User: The target is a Gcp-like domain-containing protein from Helicobacter.

Target sequence: MRACNLLVVCISSPLYYALYDDDRLLESFSIDDKPSRALPLMYQRLLESSVCVQAIYYASGPGNLSALKLVHIFLQSWAIAGSIPLYATDSFSLCLDSHIPAFGKKYFTLQNCDQIPYEKAPNAYASNLASAKAHITHTLCESPSPRSAFHAPSILPKGRFCLPCEPLYILPPV

Starting minibinder: KRLRLLLDAEDDEEIDARVDEAFSDLGPKSRELLREAFRLFFLIAQRGDPELFQQIFRKAIRIFEKV

Here is the predicted structure of the unmutated complex.
Amino acid sequence: MRACNLLVVCISSPLYYALYDDDRLLESFSIDDKPSRALPLMYQRLLESSVCVQAIYYASGPGNLSALKLVHIFLQSWAIAGSIPLYATDSFSLCLDSHIPAFGKKYFTLQNCDQIPYEKAPNAYASNLASAKAHITHTLCESPSPRSAFHAPSILPKGRFCLPCEPLYILPPV
Amino acid sequence: KRLRLLLDAEDDEEIDARVDEAFSDLGPKSRELLREAFRLFFLIAQRGDPELFQQIFRKAIRIFEKV
């Protein structure tokens, strides 16, 4: 049995996950399918690899609404059933892109993304969901620069995972 | 009420049917998402204790009620 911390990024498709020895990256993976199929497949692959998940770290949002609901239900259920600690941060803290998939061809972005590098992501300093939402302003855009493949951080930034384990929904501009 | 209807489901088709019955007042997209959610939920809950199942079920409902 191989004890690992698990990072899950399921804010859209693909689902990305990564295994850590404490905070050091061991392996990273992607499952290019909708969340309802990708989440069970990740779970099944971890069981087949004899991985013992010590703690789960995940992106709580923003992201595709359906994906957020499904990842939260799955990870909450798994954490409760397995007595596994669950930790959340925002998607901008984990994704190195300034654009987060929303719906269709549209993306969430930070209102001043040239002023907010990854180390200054609002959630890195937030202590609750309302505070995180106040720091994340959103603009829907249709065609940002092409996204690179997800690159799991070499060191898991555990200190950034301080949000409640609840879906981070951002309403569109009125 | 809705919990009791779902507790006895034995496979994905039965889960889908019971979601359709229990949440017939929701639109088709919302019901589809609920079917997917409950299939994921039962994947985990089949391994568990009935008390944990009820706890997890309450959390799942709260997630769907928040937007």

Every structure and outcome here comes from comparing computed models of the complex, with nothing measured. What does R47V, in a binder loop, do?

Expert: Predicted affinity falls. The swap trades a long, charged side chain for a small, nonpolar one, but neither design is placed reliably on the target, so contacts cannot explain the loss. The starting design remains the baseline.

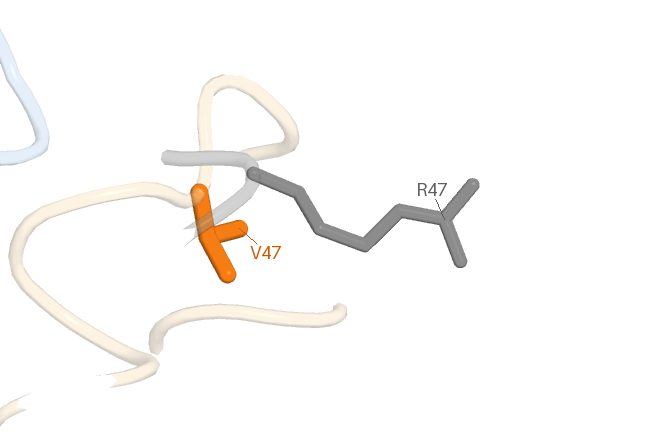
R47V, with the old binder superimposed on the new pose, shows the old side chain in gray and the new in orange, with no target residue (otherwise blue) near enough to draw. Here and below, any dashes link polar atoms that lie close in one sampled model; the discussion ignores those that don't recur across predictions.

User: How about L33M+E36D+L43F+R47W?

Expert: This variant is expected to be a weaker binder. It alters side-chain shapes along helix 3 and puts a bulky ring at loop position 47. No dependable binding mode emerges, and no swap can be singled out.

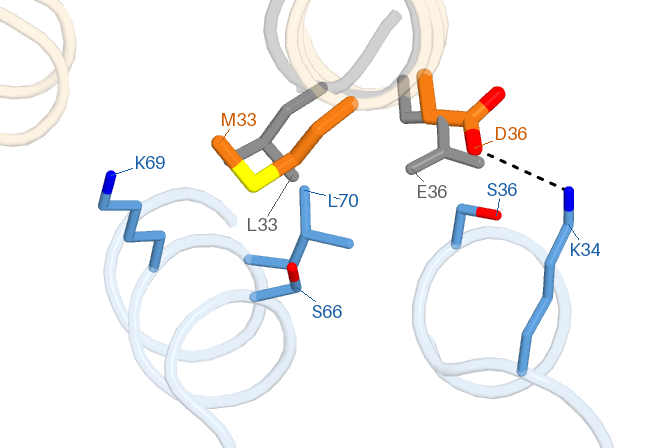
E36D and L33M are shown with target K34, S36, S66, K69 and L70.

User: And L40I, in helix 3?

Expert: It is predicted to be damaging. Isoleucine branches closer to the backbone than leucine and generally suits helices less well, which may matter, but the contacts remain unknown.

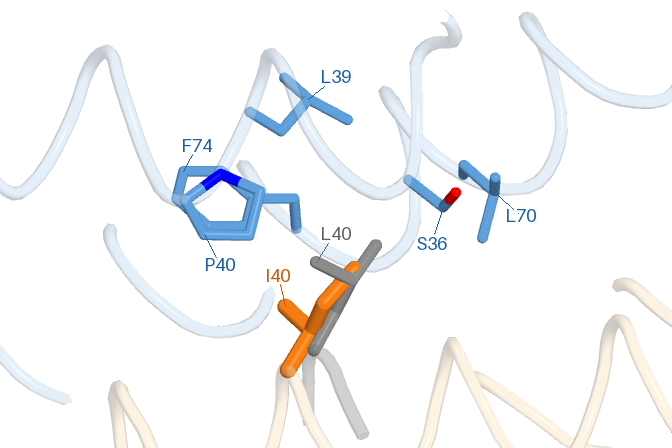
L40I is shown with target S36, L39, P40, L70 and F74.

User: What does L52M do in helix 4?

Expert: It is predicted to be tolerated, with about the same affinity, so the baseline stays. Methionine is more flexible but still hydrophobic, and the binder's placement is still uncertain.

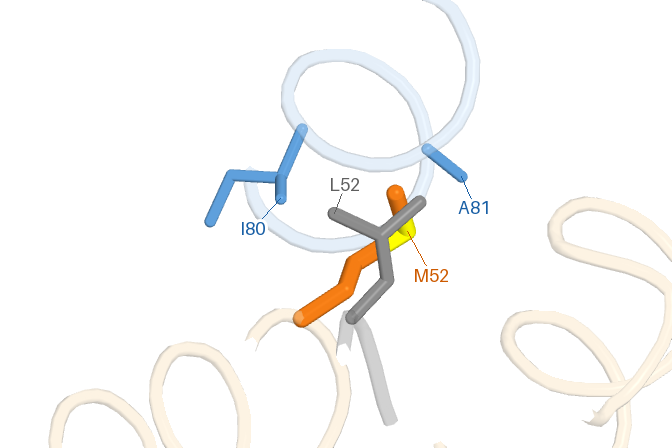
L52M appears beside target I80 and A81.

User: What about I63Q+F64D, further along that helix?

Expert: The pair is expected to hurt. Hydrophobic side chains become polar or charged, perhaps removing useful packing surface, though neither model is firm enough to show it.

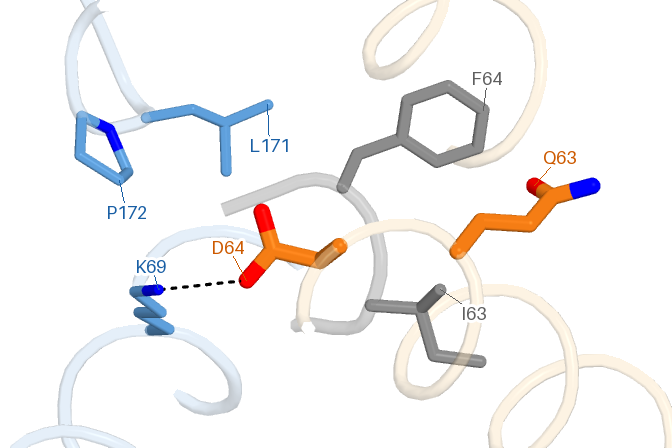
I63Q+F64D is shown with target K69, L171 and P172, the old binder superimposed on the new pose.

User: And A37E+Q55F+F64N?

Expert: Predicted affinity drops. Helix 3 gains a charge, while helix 4 gains a ring at 55 and loses one at 64. With no settled interface, the cause is unclear.

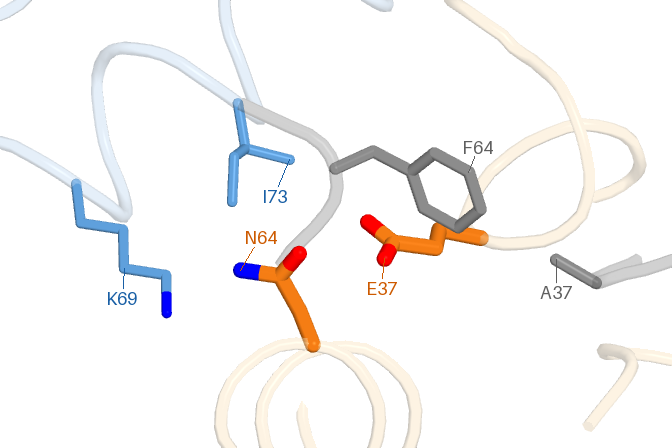
F64N and A37E are shown with target K69 and I73, the old binder overlaid on the new pose.

User: What happens with R4L+K29S+I44V+L52I?

Expert: Predicted affinity rises, and this becomes the baseline. The binder now takes a definite position. Its V44, in helix 3, nestles against target Y43, F74, S77 and W78, while its I52, in helix 4, grazes target I80. Binder L4 in helix 1 and S29 in helix 3 make no lasting contact. Valine may fit that aromatic patch better than the larger isoleucine, but the swaps arrive together and share the credit.

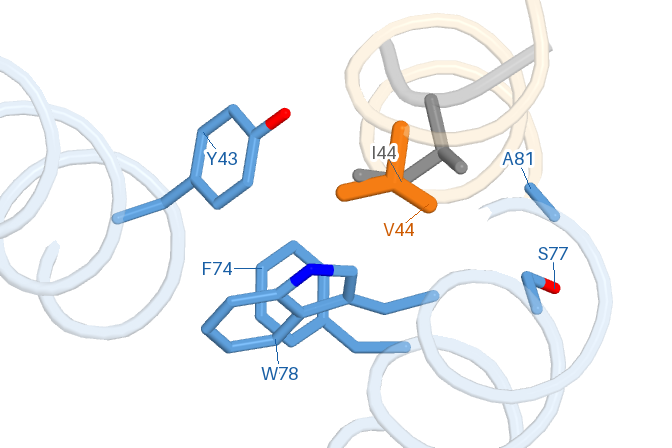
I44V is shown among target Y43, F74, S77, W78 and A81.

User: How does L33H fare on that baseline?

Expert: It is predicted to be severely damaging. Binder L33, in helix 3, rests against target S66 and L70, and with histidine the whole placement becomes uncertain. A polar ring probably substitutes poorly for leucine against the target's nonpolar L70.

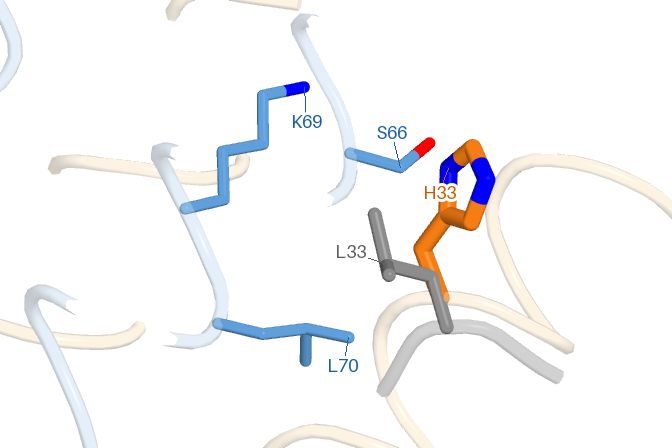
L33H appears with target S66, K69 and L70.

User: What about L40F+L43I+I56M+I63Q?

Expert: This is expected to be a much weaker binder. In helix 3, L40 lies against target L39, P40, L70 and F74, and L43 against target P40 and Y43. In helix 4, I56 meets target S77, I80 and A81, and I63 meets target I73. The variant has no reliable binding mode. Reshaping so much hydrophobic surface plausibly spoils the fit, though the individual effects are unresolved.

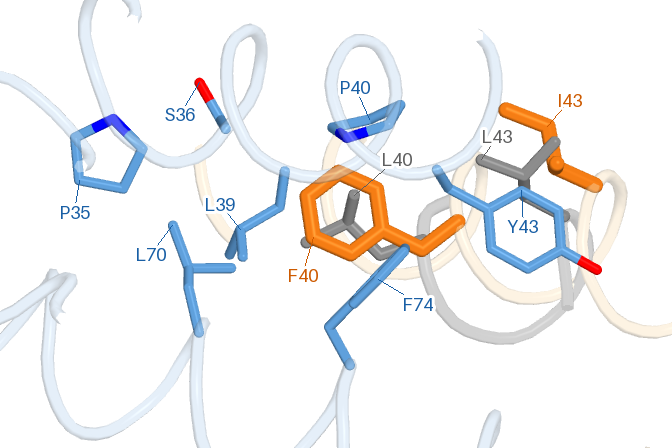
L40F and L43I are shown with target P35, S36, L39, P40, Y43, L70 and F74.

User: And F41V, in helix 3?

Expert: It is predicted to be advantageous and is carried forward. Both side chains only brush target I73 and S77, but binder K59 gains contact with target Q76. Removing the bulky ring may let helix 4 settle differently, an indirect benefit.

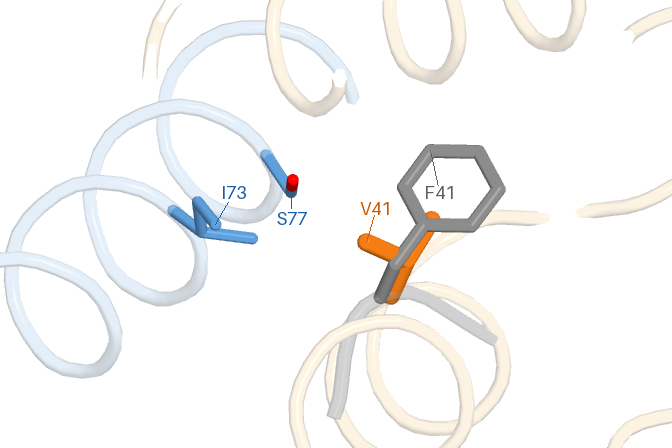
F41V appears beside target I73 and S77.

User: What does E36I+I63H+F64K do?

Expert: Predicted affinity falls sharply. In the baseline, E36 in helix 3 forms a salt bridge with target K34 and a hydrogen bond with target S36. In helix 4, I63 leans on target H72 and I73, and F64 has a backbone hydrogen bond with target K69. The variant loses its defined placement. Isoleucine cannot replace glutamate's polar bonds, and lysine might repel target K69, but neither explanation is isolated.

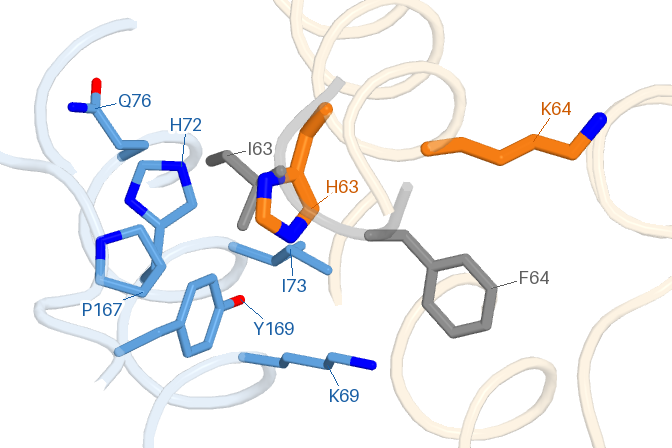
I63H and F64K are shown with target K69, H72, I73, Q76, P167 and Y169.

User: How about K1N, at the binder's N-terminus?

Expert: It is expected to help and joins the baseline. Neither lysine nor asparagine touches the target consistently, so the contacts do not explain the gain.

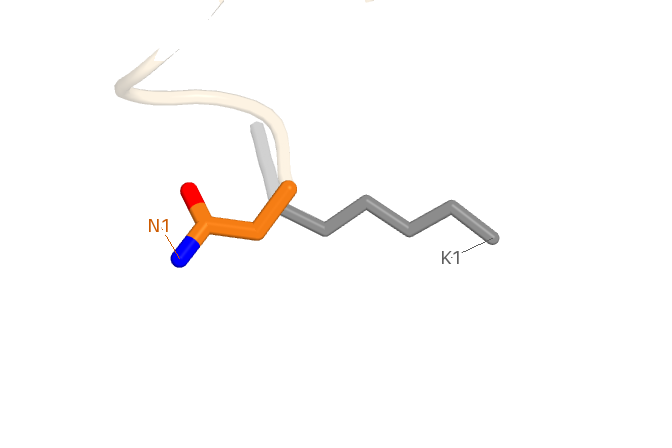
K1N is shown with no target residue near enough to draw.

User: And D49S+I56A+K59R?

Expert: This variant is expected to be a stronger binder and becomes the baseline. In helix 4, A56 keeps isoleucine's contacts with target S77 and I80 but gives up A81. R59 keeps lysine's packing against target Q76 and I80 and adds a hydrogen bond to Q76. Loop position 49 stays out of contact. Binder I52 now rests on target I80 and A81, and binder Q55 on target I80. The smaller alanine may let its neighbors approach, though the arginine could matter as much.

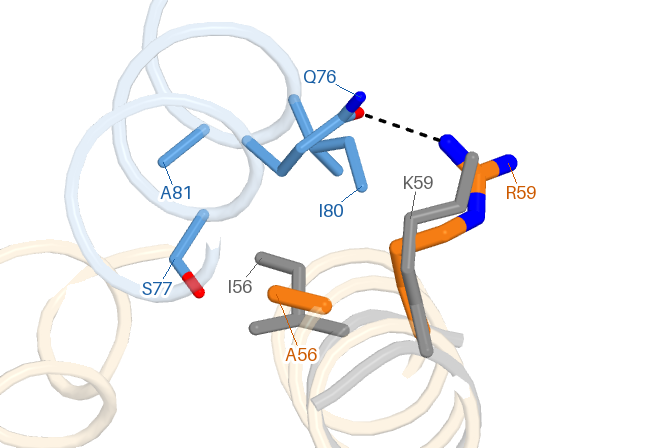
I56A and K59R appear with target Q76, S77, I80 and A81.

User: What happens with A45L, in helix 3?

Expert: It is expected to hurt badly. Alanine only skims target S77 and A81, whereas leucine presses on A81. Meanwhile binder I52 loses target I80 and A81, and binder A56 loses target S77. The added bulk seems to prop helix 4 away from the target.

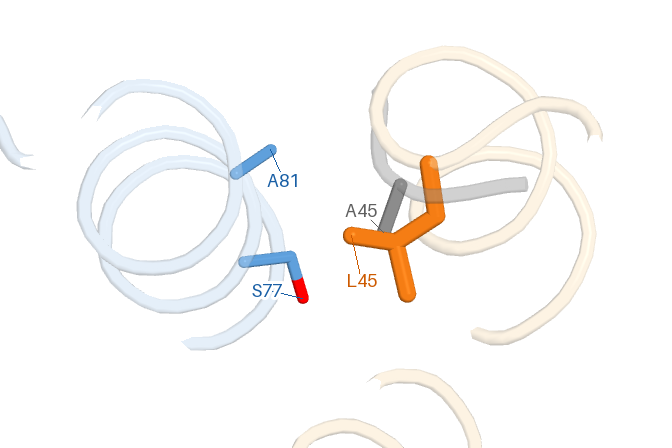
A45L is shown beside target S77 and A81.

User: What about R39A+I63V?

Expert: Predicted affinity falls steeply. Position 39, in helix 3, has no consistent target contact either way. Binder I63 meets target H72, I73 and Q76, while valine keeps H72 and I73 but trades Q76 for K69. The shorter side chain may fill this site less well, although losing the arginine could also contribute.

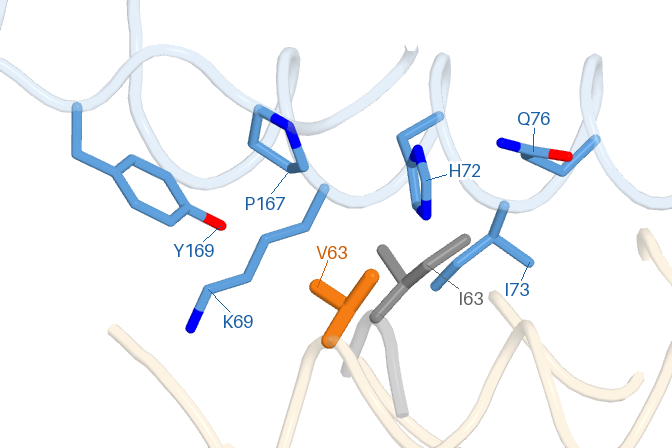
I63V is shown with target K69, H72, I73, Q76, P167 and Y169.

User: And A22H+V67N?

Expert: The pair is predicted to be advantageous and is kept. At the binder's C-terminus, valine makes only glancing contact with target Y169 and L171, while asparagine hydrogen-bonds to target K69. Position 22, in helix 2, stays off the interface. The new bond is a plausible cause, but no variant separates the swaps.

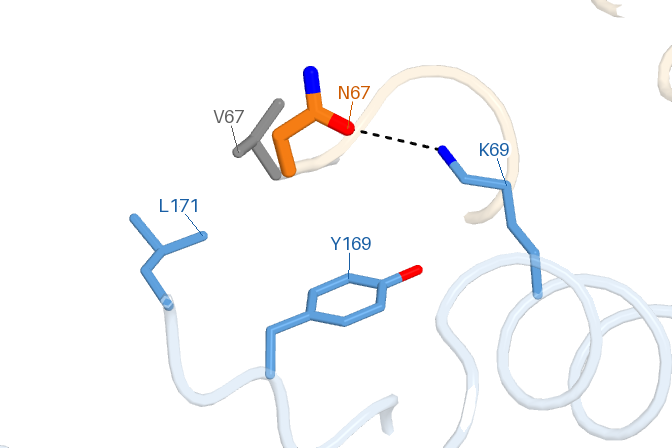
V67N appears with target K69, Y169 and L171.

User: What does V44W+A60V do?

Expert: It is predicted to be highly damaging. Binder V44 fits against target Y43, F74, S77 and W78, and A60, in helix 4, against target I73. With both enlarged, the binder no longer docks reliably. Crowding at either site is a likely reason.

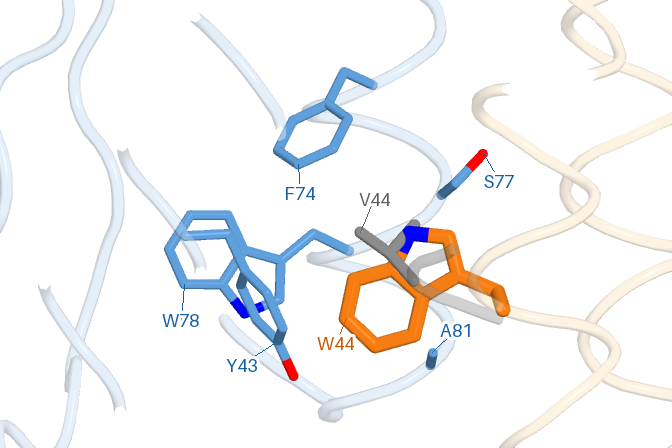
V44W is shown among target Y43, F74, S77, W78 and A81.

User: Which design is best overall?

Expert: The one carrying K1N+R4L+A22H+K29S+F41V+I44V+D49S+L52I+I56A+K59R+V67N. It is expected to be a far stronger binder than the start, and its interface is modelled with confidence.

Final sequence: NRLLLLLDAEDDEEIDARVDEHFSDLGPSSRELLREAFRLVFLVAQRGSPEIFQQAFRRAIRIFEKN

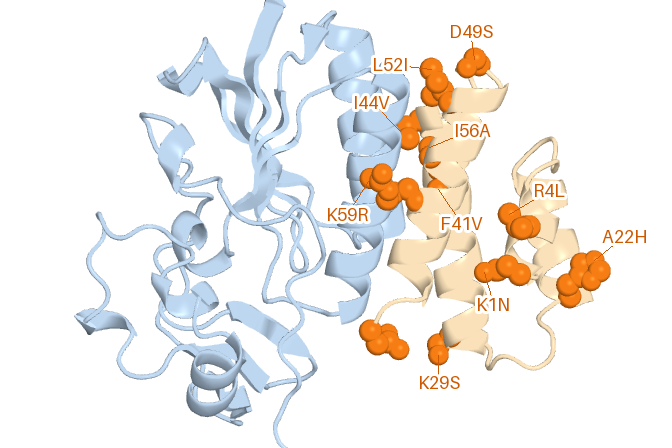
The whole final complex shows the target in pale blue and the binder in pale orange, with side chains that differ from the start as orange spheres.

User: What does this target want from a binder?

Expert: The predictions favor a closely fitted hydrophobic face on binder helices 3 and 4. On helix 3, that means leucines at 33, 40 and 43 for the target surface around L70, F74, P40 and Y43, and a compact V44 for the target's aromatic patch. On helix 4, it means I52 and a small A56 near target I80, with a small A60 and a full-length I63 against target I73.

Around that face they favor polar partners: E36 for target K34 and S36, R59 for target Q76, K66 for target E166 and K69, and N67 for target K69. Many of these preferences rest on modelled contacts or combined swaps.

Single swaps argue most directly against histidine at binder position 33 and against bulk at 41 or 45. Combined swaps also suggest avoiding larger residues at 40, 44 and 60, loss of the acid at 36, and a shorter or polar side chain at 63.